# Side-chain swaps in a nanobody against Proteasome chaperone 3

The target is Proteasome chaperone 3 from Cyberlindnera fabianii.

Target sequence: MSLNATKTITEVLQGREISVQSVDFADKHLLFVRVDGEADTTFDVKAPDANTMLQLQLGGQSAAEDFTCEKTCLIGQNTNLKLGIAVNQIAKVLYTNSESRNLVISISSKLFASPSSGNEFETLVDLLQLVKRVIT

Starting nanobody, numbered sequentially along the chain: EVQLVESGGGLVQAGESLRLSCAASGSTSSFAVYGWYRQPPGKQREGVAAIWRRGRKIYAESVKGRFAISKANAKNTVYLQMNSLRPEDTAVYYCKVLADFTDYWGQGTQVTVSS

Predicted starting complex, target first:
Amino acid sequence: MSLNATKTITEVLQGREISVQSVDFADKHLLFVRVDGEADTTFDVKAPDANTMLQLQLGGQSAAEDFTCEKTCLIGQNTNLKLGIAVNQIAKVLYTNSESRNLVISISSKLFASPSSGNEFETLVDLLQLVKRVIT
Amino acid sequence: EVQLVESGGGLVQAGESLRLSCAASGSTSSFAVYGWYRQPPGKQREGVAAIWRRGRKIYAESVKGRFAISKANAKNTVYLQMNSLRPEDTAVYYCKVLADFTDYWGQGTQVTVSS
Repeated sequence: MSLNATKTITEVLQGREISVQSVDFADKHLLFVRVDGEADTTFDVKAPDANTMLQLQLGGQSAAEDFTCEKTCLIGQNTNLKLGIAVNQIAKVLYTNSESRNLVISISSKLFASPSSGNEFETLVDLLQLVKRVIT
Repeated sequence: EVQLVESGGGLVQAGESLRLSCAASGSTSSFAVYGWYRQPPGKQREGVAAIWRRGRKIYAESVKGRFAISKANAKNTVYLQMNSLRPEDTAVYYCKVLADFTDYWGQGTQVTVSS
């Protein structure tokens, strides 16, 4: 496997084309979460320290429920709390299952644009399943 | 299904060494993380060391420099070399693997370090 492994999964979820792309470098992980080909917000996520990583690996502990990543918005506006929650959950999946490396994630705010019948929790659950598949 | 068999525990004197082994059934390509955890008497289980598929290792601060985690992919086995043992290292030591997003735990092996 090269230093830069790339995997992309695209599915239609809730009537929208959602694409998750993972690019795996030696020193960082890049994730792209696009809706209809677009992502508009980029966060830099700091890798957890060793104690936090070991706690995530214990499983079932309330620390995993309390996990909040340290992140900085690099592009776009960090005014959407739903994106922040999604990034925390994506980071939790990543760091539970992968080495502790910094994450740069570009994600579409359209994931949580509120059409009249949107189910934001269902969208997040489906998204996390795509993330799990792409990082394997 | 993944089954884990730990071995290598026992009673030792402070300052001595032990090597724990954990043999796992299944393909190494499905194991994202191997880990060693311990439960000291009367305390909660705590992390000791972990090694990822790509070989990165982490250690709890209390064991850094004294313990070493390694794996033998051909044998689906993870090891914990424990040097300069202290009475505070007395615990039941558990092996854990993460496979296909599921945690699997061993039964545990007792390590007792007398002063």

All structures and binding changes here come from a model's predictions for each variant, not from measurements.

## Mutant 1: L98→I and F101→I

In the binder's CDR3, L98 rests against target N97, and F101 against target N97, K132 and T136. Changing both to isoleucine is predicted to impair binding, so the starting design remains the reference. The model cannot place the mutant reliably. Branching close to the backbone or loss of the ring could be responsible.

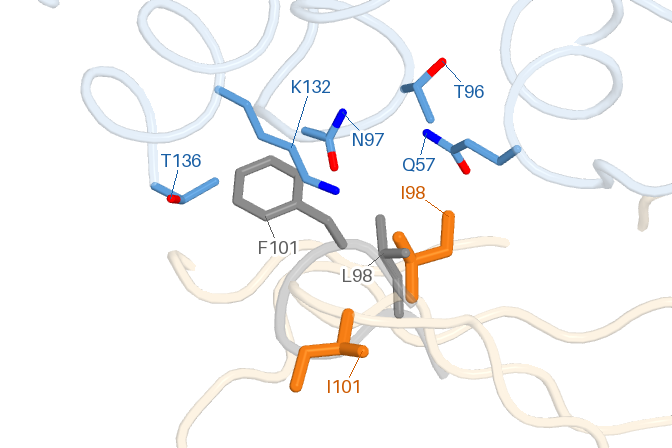
L98→I and F101→I, with old side chains in gray, new ones in orange, and target residues including N97, K132 and T136 in blue. The close-ups each come from a single predicted structure, whose polar contacts are dashed; the text follows the consensus of the predictions, so the two can differ.

## Mutant 2: I58→M and Y59→L

I58 in CDR2 lies against the target's helical A50, M53 and L54, while its neighbor Y59 only grazes A50 and L54. The pair scores far below the reference and is dropped. No dependable binding arrangement emerges, so contacts cannot show which swap does the harm.

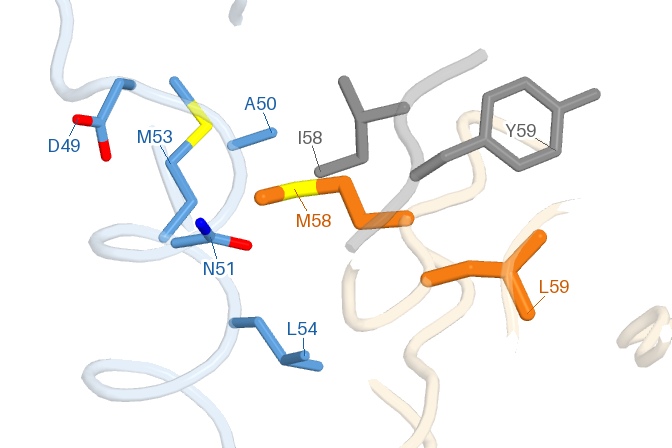
I58→M and Y59→L beside target A50, M53 and L54.

## Mutant 3: L98→V

Binder L98, in contact with target N97, is shortened to valine. This swap is computed to be unfavorable, and leucine stays. The mutant's placement is uncertain, but valine may be too short to reach N97 well.

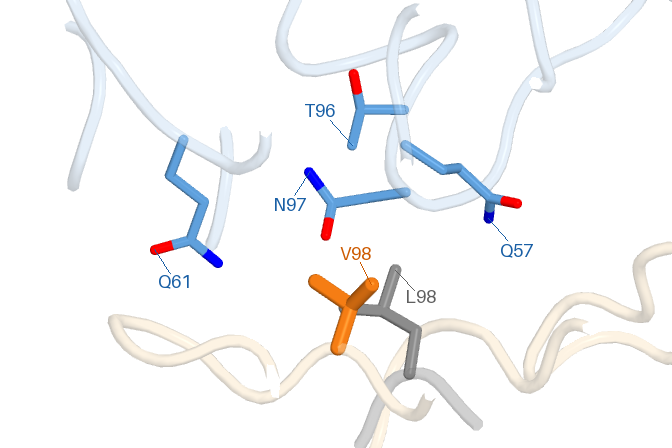
L98→V near target Q57, T96 and N97.

## Mutant 4: I58→K and F101→D

Charges replace binder I58, which meets target A50, M53 and L54, and binder F101, which meets target N97, K132 and T136. Predicted binding falls sharply, and neither swap is kept. The model finds no convincing complex. Burying a charge in place of either hydrophobic side chain is probably costly, even with target K132 near the aspartate.

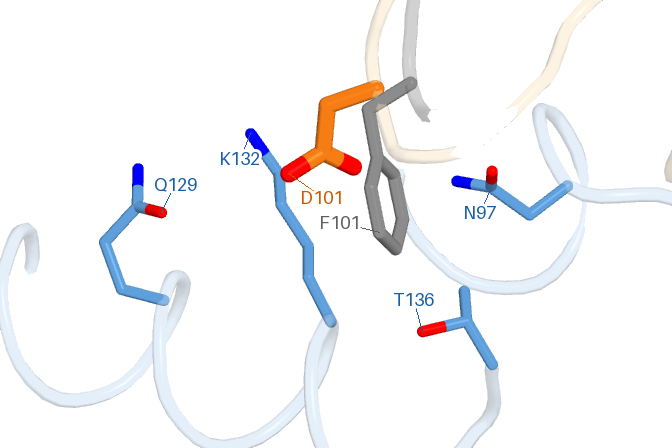
F101→D with target N97, K132 and T136.

## Mutant 5: F31→N

F31 in CDR1 has no lasting contact with the target. Asparagine here is predicted to improve binding, and the mutant becomes the reference.

The N31 backbone hydrogen-bonds to target S98. Binder V33 also gains contact with S98, and binder F101 reaches target V93 and forms a backbone hydrogen bond to target N97. Binder K96 loses its bond to the target Q57 side chain. Since the gains are scattered and N31 uses its backbone, removing the bulky ring may let the loops settle differently.

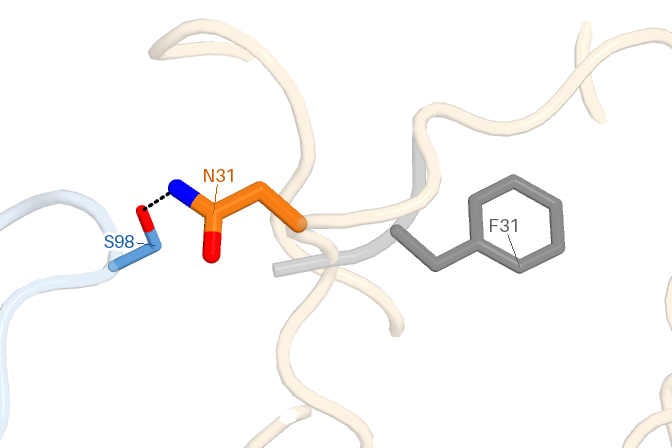
F31→N near target S98, with the old binder laid onto the new pose.

## Mutant 6: D100→Y and D103→E

Both CDR3 aspartates sit at the fringe, D100 brushing target N97 and T136, and D103 brushing target G59. Together the swaps are computed to be strongly unfavorable and are discarded. The complex is poorly defined. Both replacements are larger and might crowd the loop, though such light original contacts explain little.

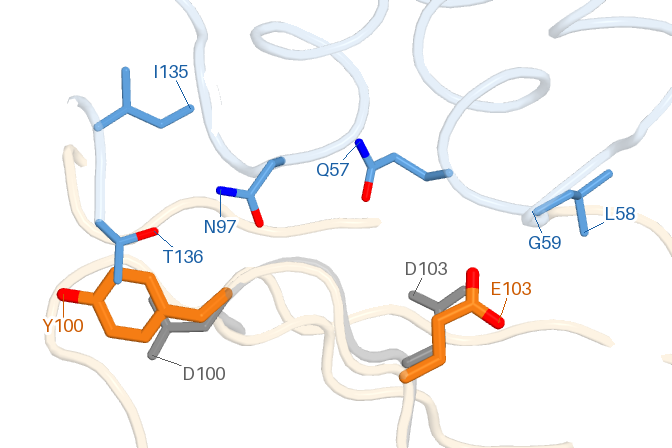
D100→Y and D103→E near target G59, N97 and T136.

## Mutant 7: R53→K

R53 in CDR2 makes only glancing contact with target D24. With lysine, the design scores about level with the reference, which keeps arginine. K53 has no persistent target partner, suggesting that the arginine contributes little in this setting.

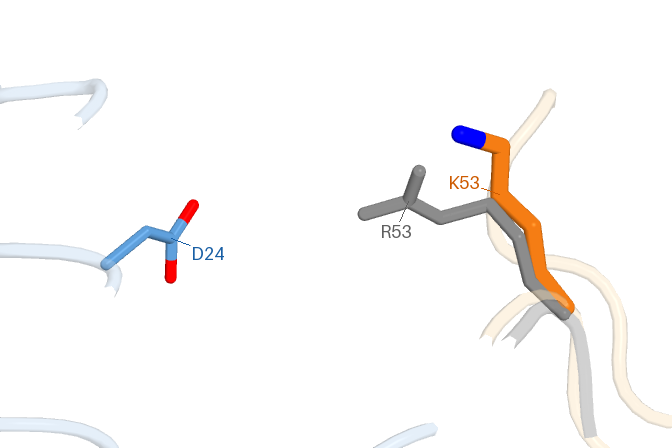
R53→K beside target D24.

## Mutant 8: W52→K and K96→E

W52 in CDR2 touches target M53, Q57, S98 and S100 and hydrogen-bonds to the S98 backbone. K96 in CDR3 bonds to the target Q57 backbone. The swaps are predicted to impair binding severely and are not retained.

No reliable pose results. Lysine lacks tryptophan's broad face, and glutamate cannot donate a hydrogen bond to a backbone carbonyl, so either could account for the loss.

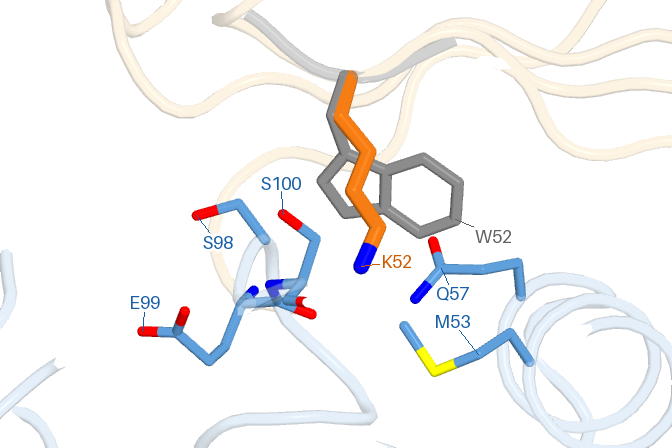
W52→K among target M53, Q57, S98 and S100, with the mutant laid onto the earlier design's pose.

## Mutant 9: W52→H and F101→I

Binder W52 spans target M53, Q57, S98 and S100, while binder F101 lies against target V93, N97, K132 and I135. This mutant scores far below the reference, which stands. Its docking is unresolved. Both new side chains are smaller and may leave their sites underfilled.

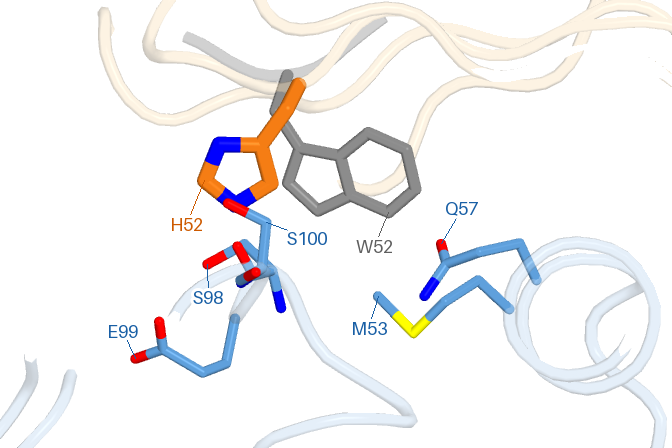
W52→H near target M53, Q57 and S98, with the mutant superimposed on the earlier design's pose.

## Mutant 10: W52→Y and L98→I

Tyrosine replaces binder W52, which sits between target M53, Q57, S98 and S100, and isoleucine replaces binder L98 beside target N97. The combination is computed to be favorable, and both swaps join N31 in the reference.

Y52 hydrogen-bonds to target Q57 and still touches S98 and S100, giving up M53 and the S98 backbone bond. I98 contacts target Q57 as well as N97, while binder Y37 loses a bond to the Q57 backbone. Engaging this glutamine from both loops may be the advantage, but neither swap is tested alone.

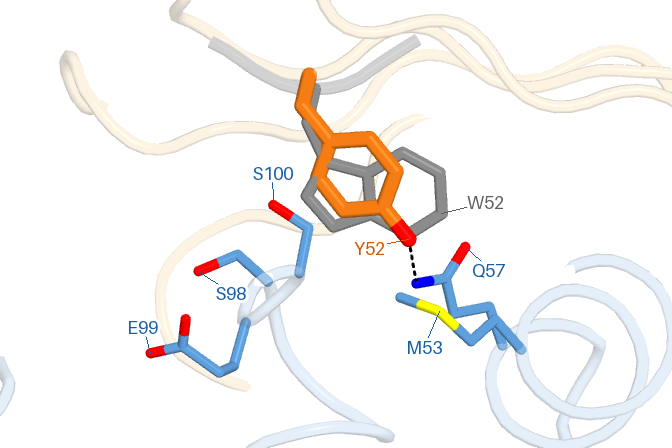
W52→Y with target M53, Q57, S98 and S100.

## Mutant 11: Y52→G and R54→Y

Binder Y52 bonds to target Q57 and leans on S98 and S100. R54, also in CDR2, forms a salt bridge with target D24 but lies near the like-charged target R101. Modelled binding drops steeply, leaving the reference unchanged.

There is no trustworthy pose to inspect. Glycine removes the ring and loosens the loop, a plausible cause, although the salt bridge is removed at the same time.

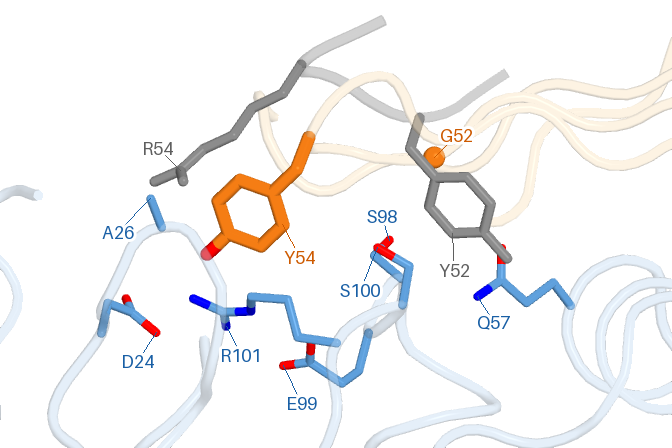
Y52→G and R54→Y near target D24, Q57, S98 and R101.

## Mutant 12: I58→L and T102→G

Binder I58 contacts target A50 and L54, whereas T102 in CDR3 has no regular target partner. The pair is computed to be highly unfavorable and is set aside. The model does not settle on a complex. Leucine may fit the helix poorly, or glycine may make CDR3 too flexible beside F101.

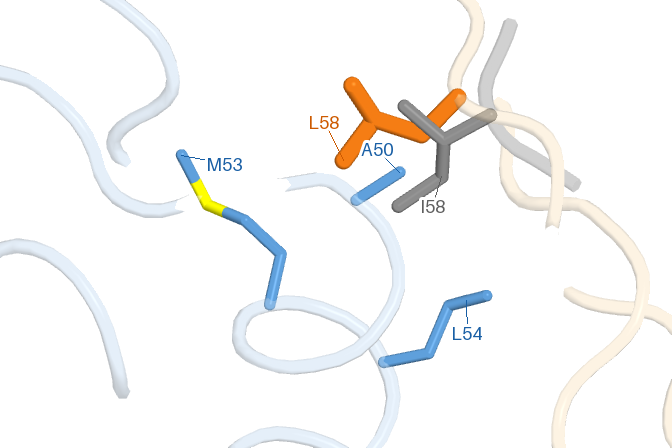
I58→L against target A50, M53 and L54.

## Mutant 13: V33→L and Y52→N

V33 in CDR1 touches target S98, and binder Y52 engages target Q57, S98 and S100. The swaps are predicted to impair binding greatly, so both old residues stay. With the placement in doubt, the reason is conjectural: leucine may crowd S98, or asparagine may lack the ring's reach.

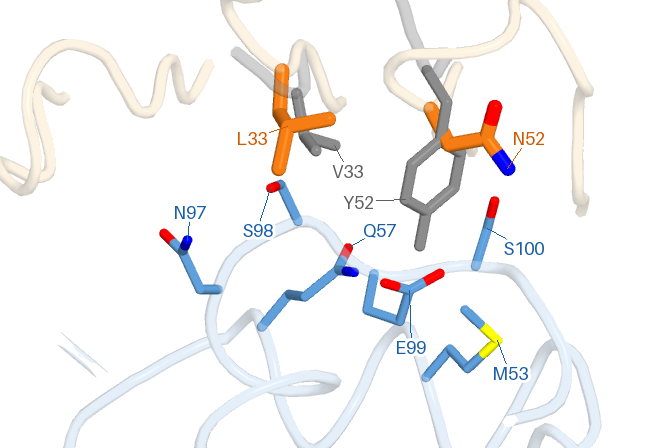
V33→L and Y52→N near target Q57, S98 and S100, with the mutant laid onto the earlier design's pose.

## Mutant 14: D100→S

In the current reference, binder D100 rests against target T136. Serine scores below it and is not adopted. S100 only skims target N97 and T136, so the shorter side chain probably gives up useful contact with nothing to compensate.

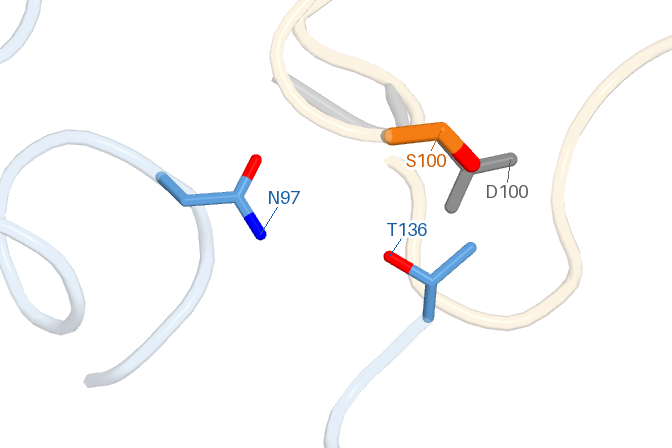
D100→S beside target N97 and T136.

## Mutant 15: I58→L and F101→Q

Binder I58 meets target A50 and L54. Binder F101 covers target V93, N97, K132 and I135, with a backbone bond to N97. A large loss of binding is predicted, and the reference holds.

L58 touches target A50 and M53. Q101 keeps N97 and K132 and bonds to the K132 backbone, but loses V93, I135 and the N97 bond. Binder I98 also parts from N97. The new polar bond seems a poor exchange for hydrophobic contact, though the swap at 58 may share the blame.

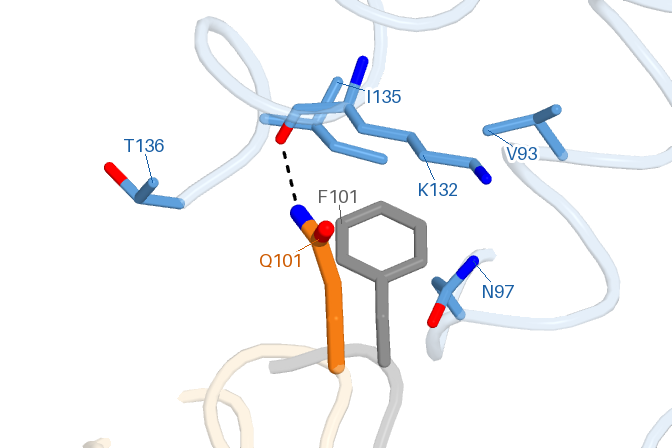
F101→Q among target V93, N97, K132 and I135.

## Mutant 16: R54→Y and I58→A

Binder R54 pairs with target D24 close to target R101, and binder I58 lies on target A50 and L54. The mutant scores above the reference and replaces it.

Y54 hydrogen-bonds to target D24 and lies against D24 and A26, while A58 retains only A50. Binder Y52 adds packing against target Q57, and the backbone of framework E61 bonds to target N51. Tyrosine plausibly holds D24 without repelling R101, and alanine may let the helix approach the framework. Their separate shares are unknown.

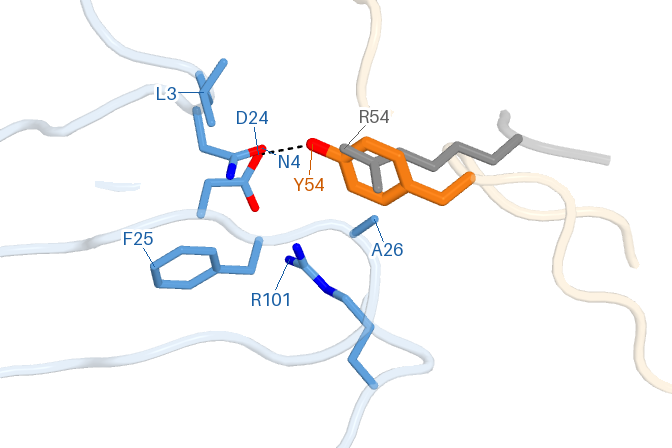
R54→Y with target N4, D24, A26 and R101.

## Mutant 17: D100→N and D103→H

Binder D100 contacts target T136, and binder D103 lightly brushes target L58 and G59. Replacing both acids is predicted to improve binding, and both swaps are kept.

H103 hydrogen-bonds to target N97, while N100 only grazes T136. Binder Y52 trades contact with target S98 for E99, and binder R56 gains a bond to target S100. The backbone bonds from binder N31 to S98 and binder F101 to N97 disappear. The histidine bond or the reduced negative charge may outweigh these losses, but the mixed changes do not settle it.

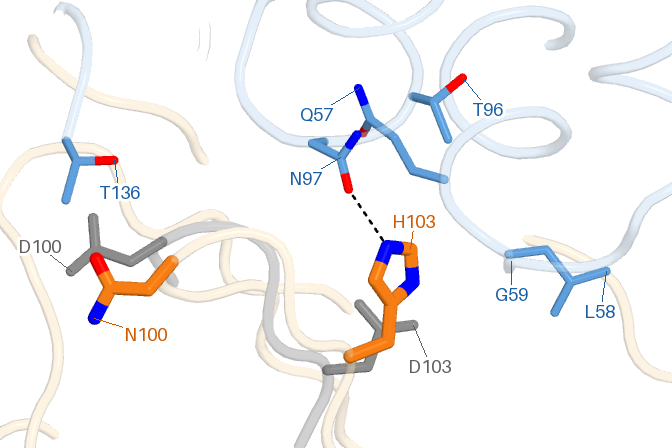
D100→N and D103→H near target L58, G59, N97 and T136.

## The resulting design

Mutant 17 is the best design overall and scores far above the start, with a confidently modelled interface. It carries F31→N, W52→Y, R54→Y, I58→A, L98→I, D100→N and D103→H.

Final sequence: EVQLVESGGGLVQAGESLRLSCAASGSTSSNAVYGWYRQPPGKQREGVAAIYRYGRKAYAESVKGRFAISKANAKNTVYLQMNSLRPEDTAVYYCKVIANFTHYWGQGTQVTVSS

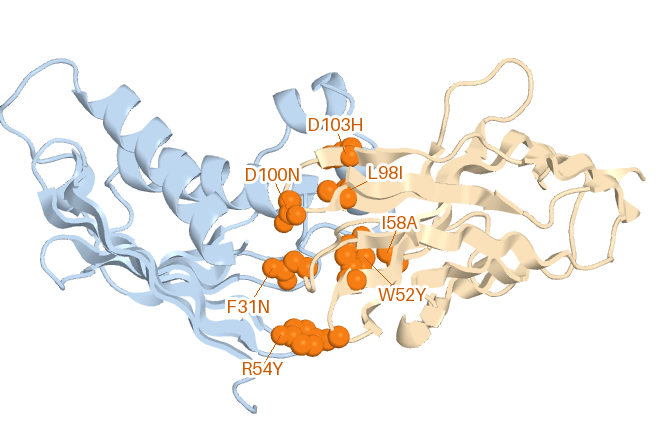
The whole final complex, with the target in pale blue, the binder in pale orange and side chains that differ from the start as orange spheres.

## What the predictions favor for this target

The modelled interface centers on target Q57, L58 and the stretch from N97 to S100. The predictions favor a large aromatic at binder position 52, where tyrosine bonds to Q57, and leucine or isoleucine at 98. They also favor phenylalanine at 101 against target V93, K132 and I135, although 52 and 101 only ever change alongside another position. Framework Y37, R45 and W105, never varied, surround target L58, and binder K96 bonds to the adjacent target backbone.

Around this core, asparagine is preferred to phenylalanine at binder 31. Tyrosine at 54, facing target D24, is favored together with a small alanine at 58, facing target A50. Asparagine at 100 is favored together with histidine at 103, which bonds to target N97.

The predictions argue against shortening binder 98 to valine or 100 to serine. On the less direct evidence of paired swaps, they also discourage small or charged residues at 52, nonaromatic residues at 101, methionine, lysine or leucine at 58, and charge reversal at 96.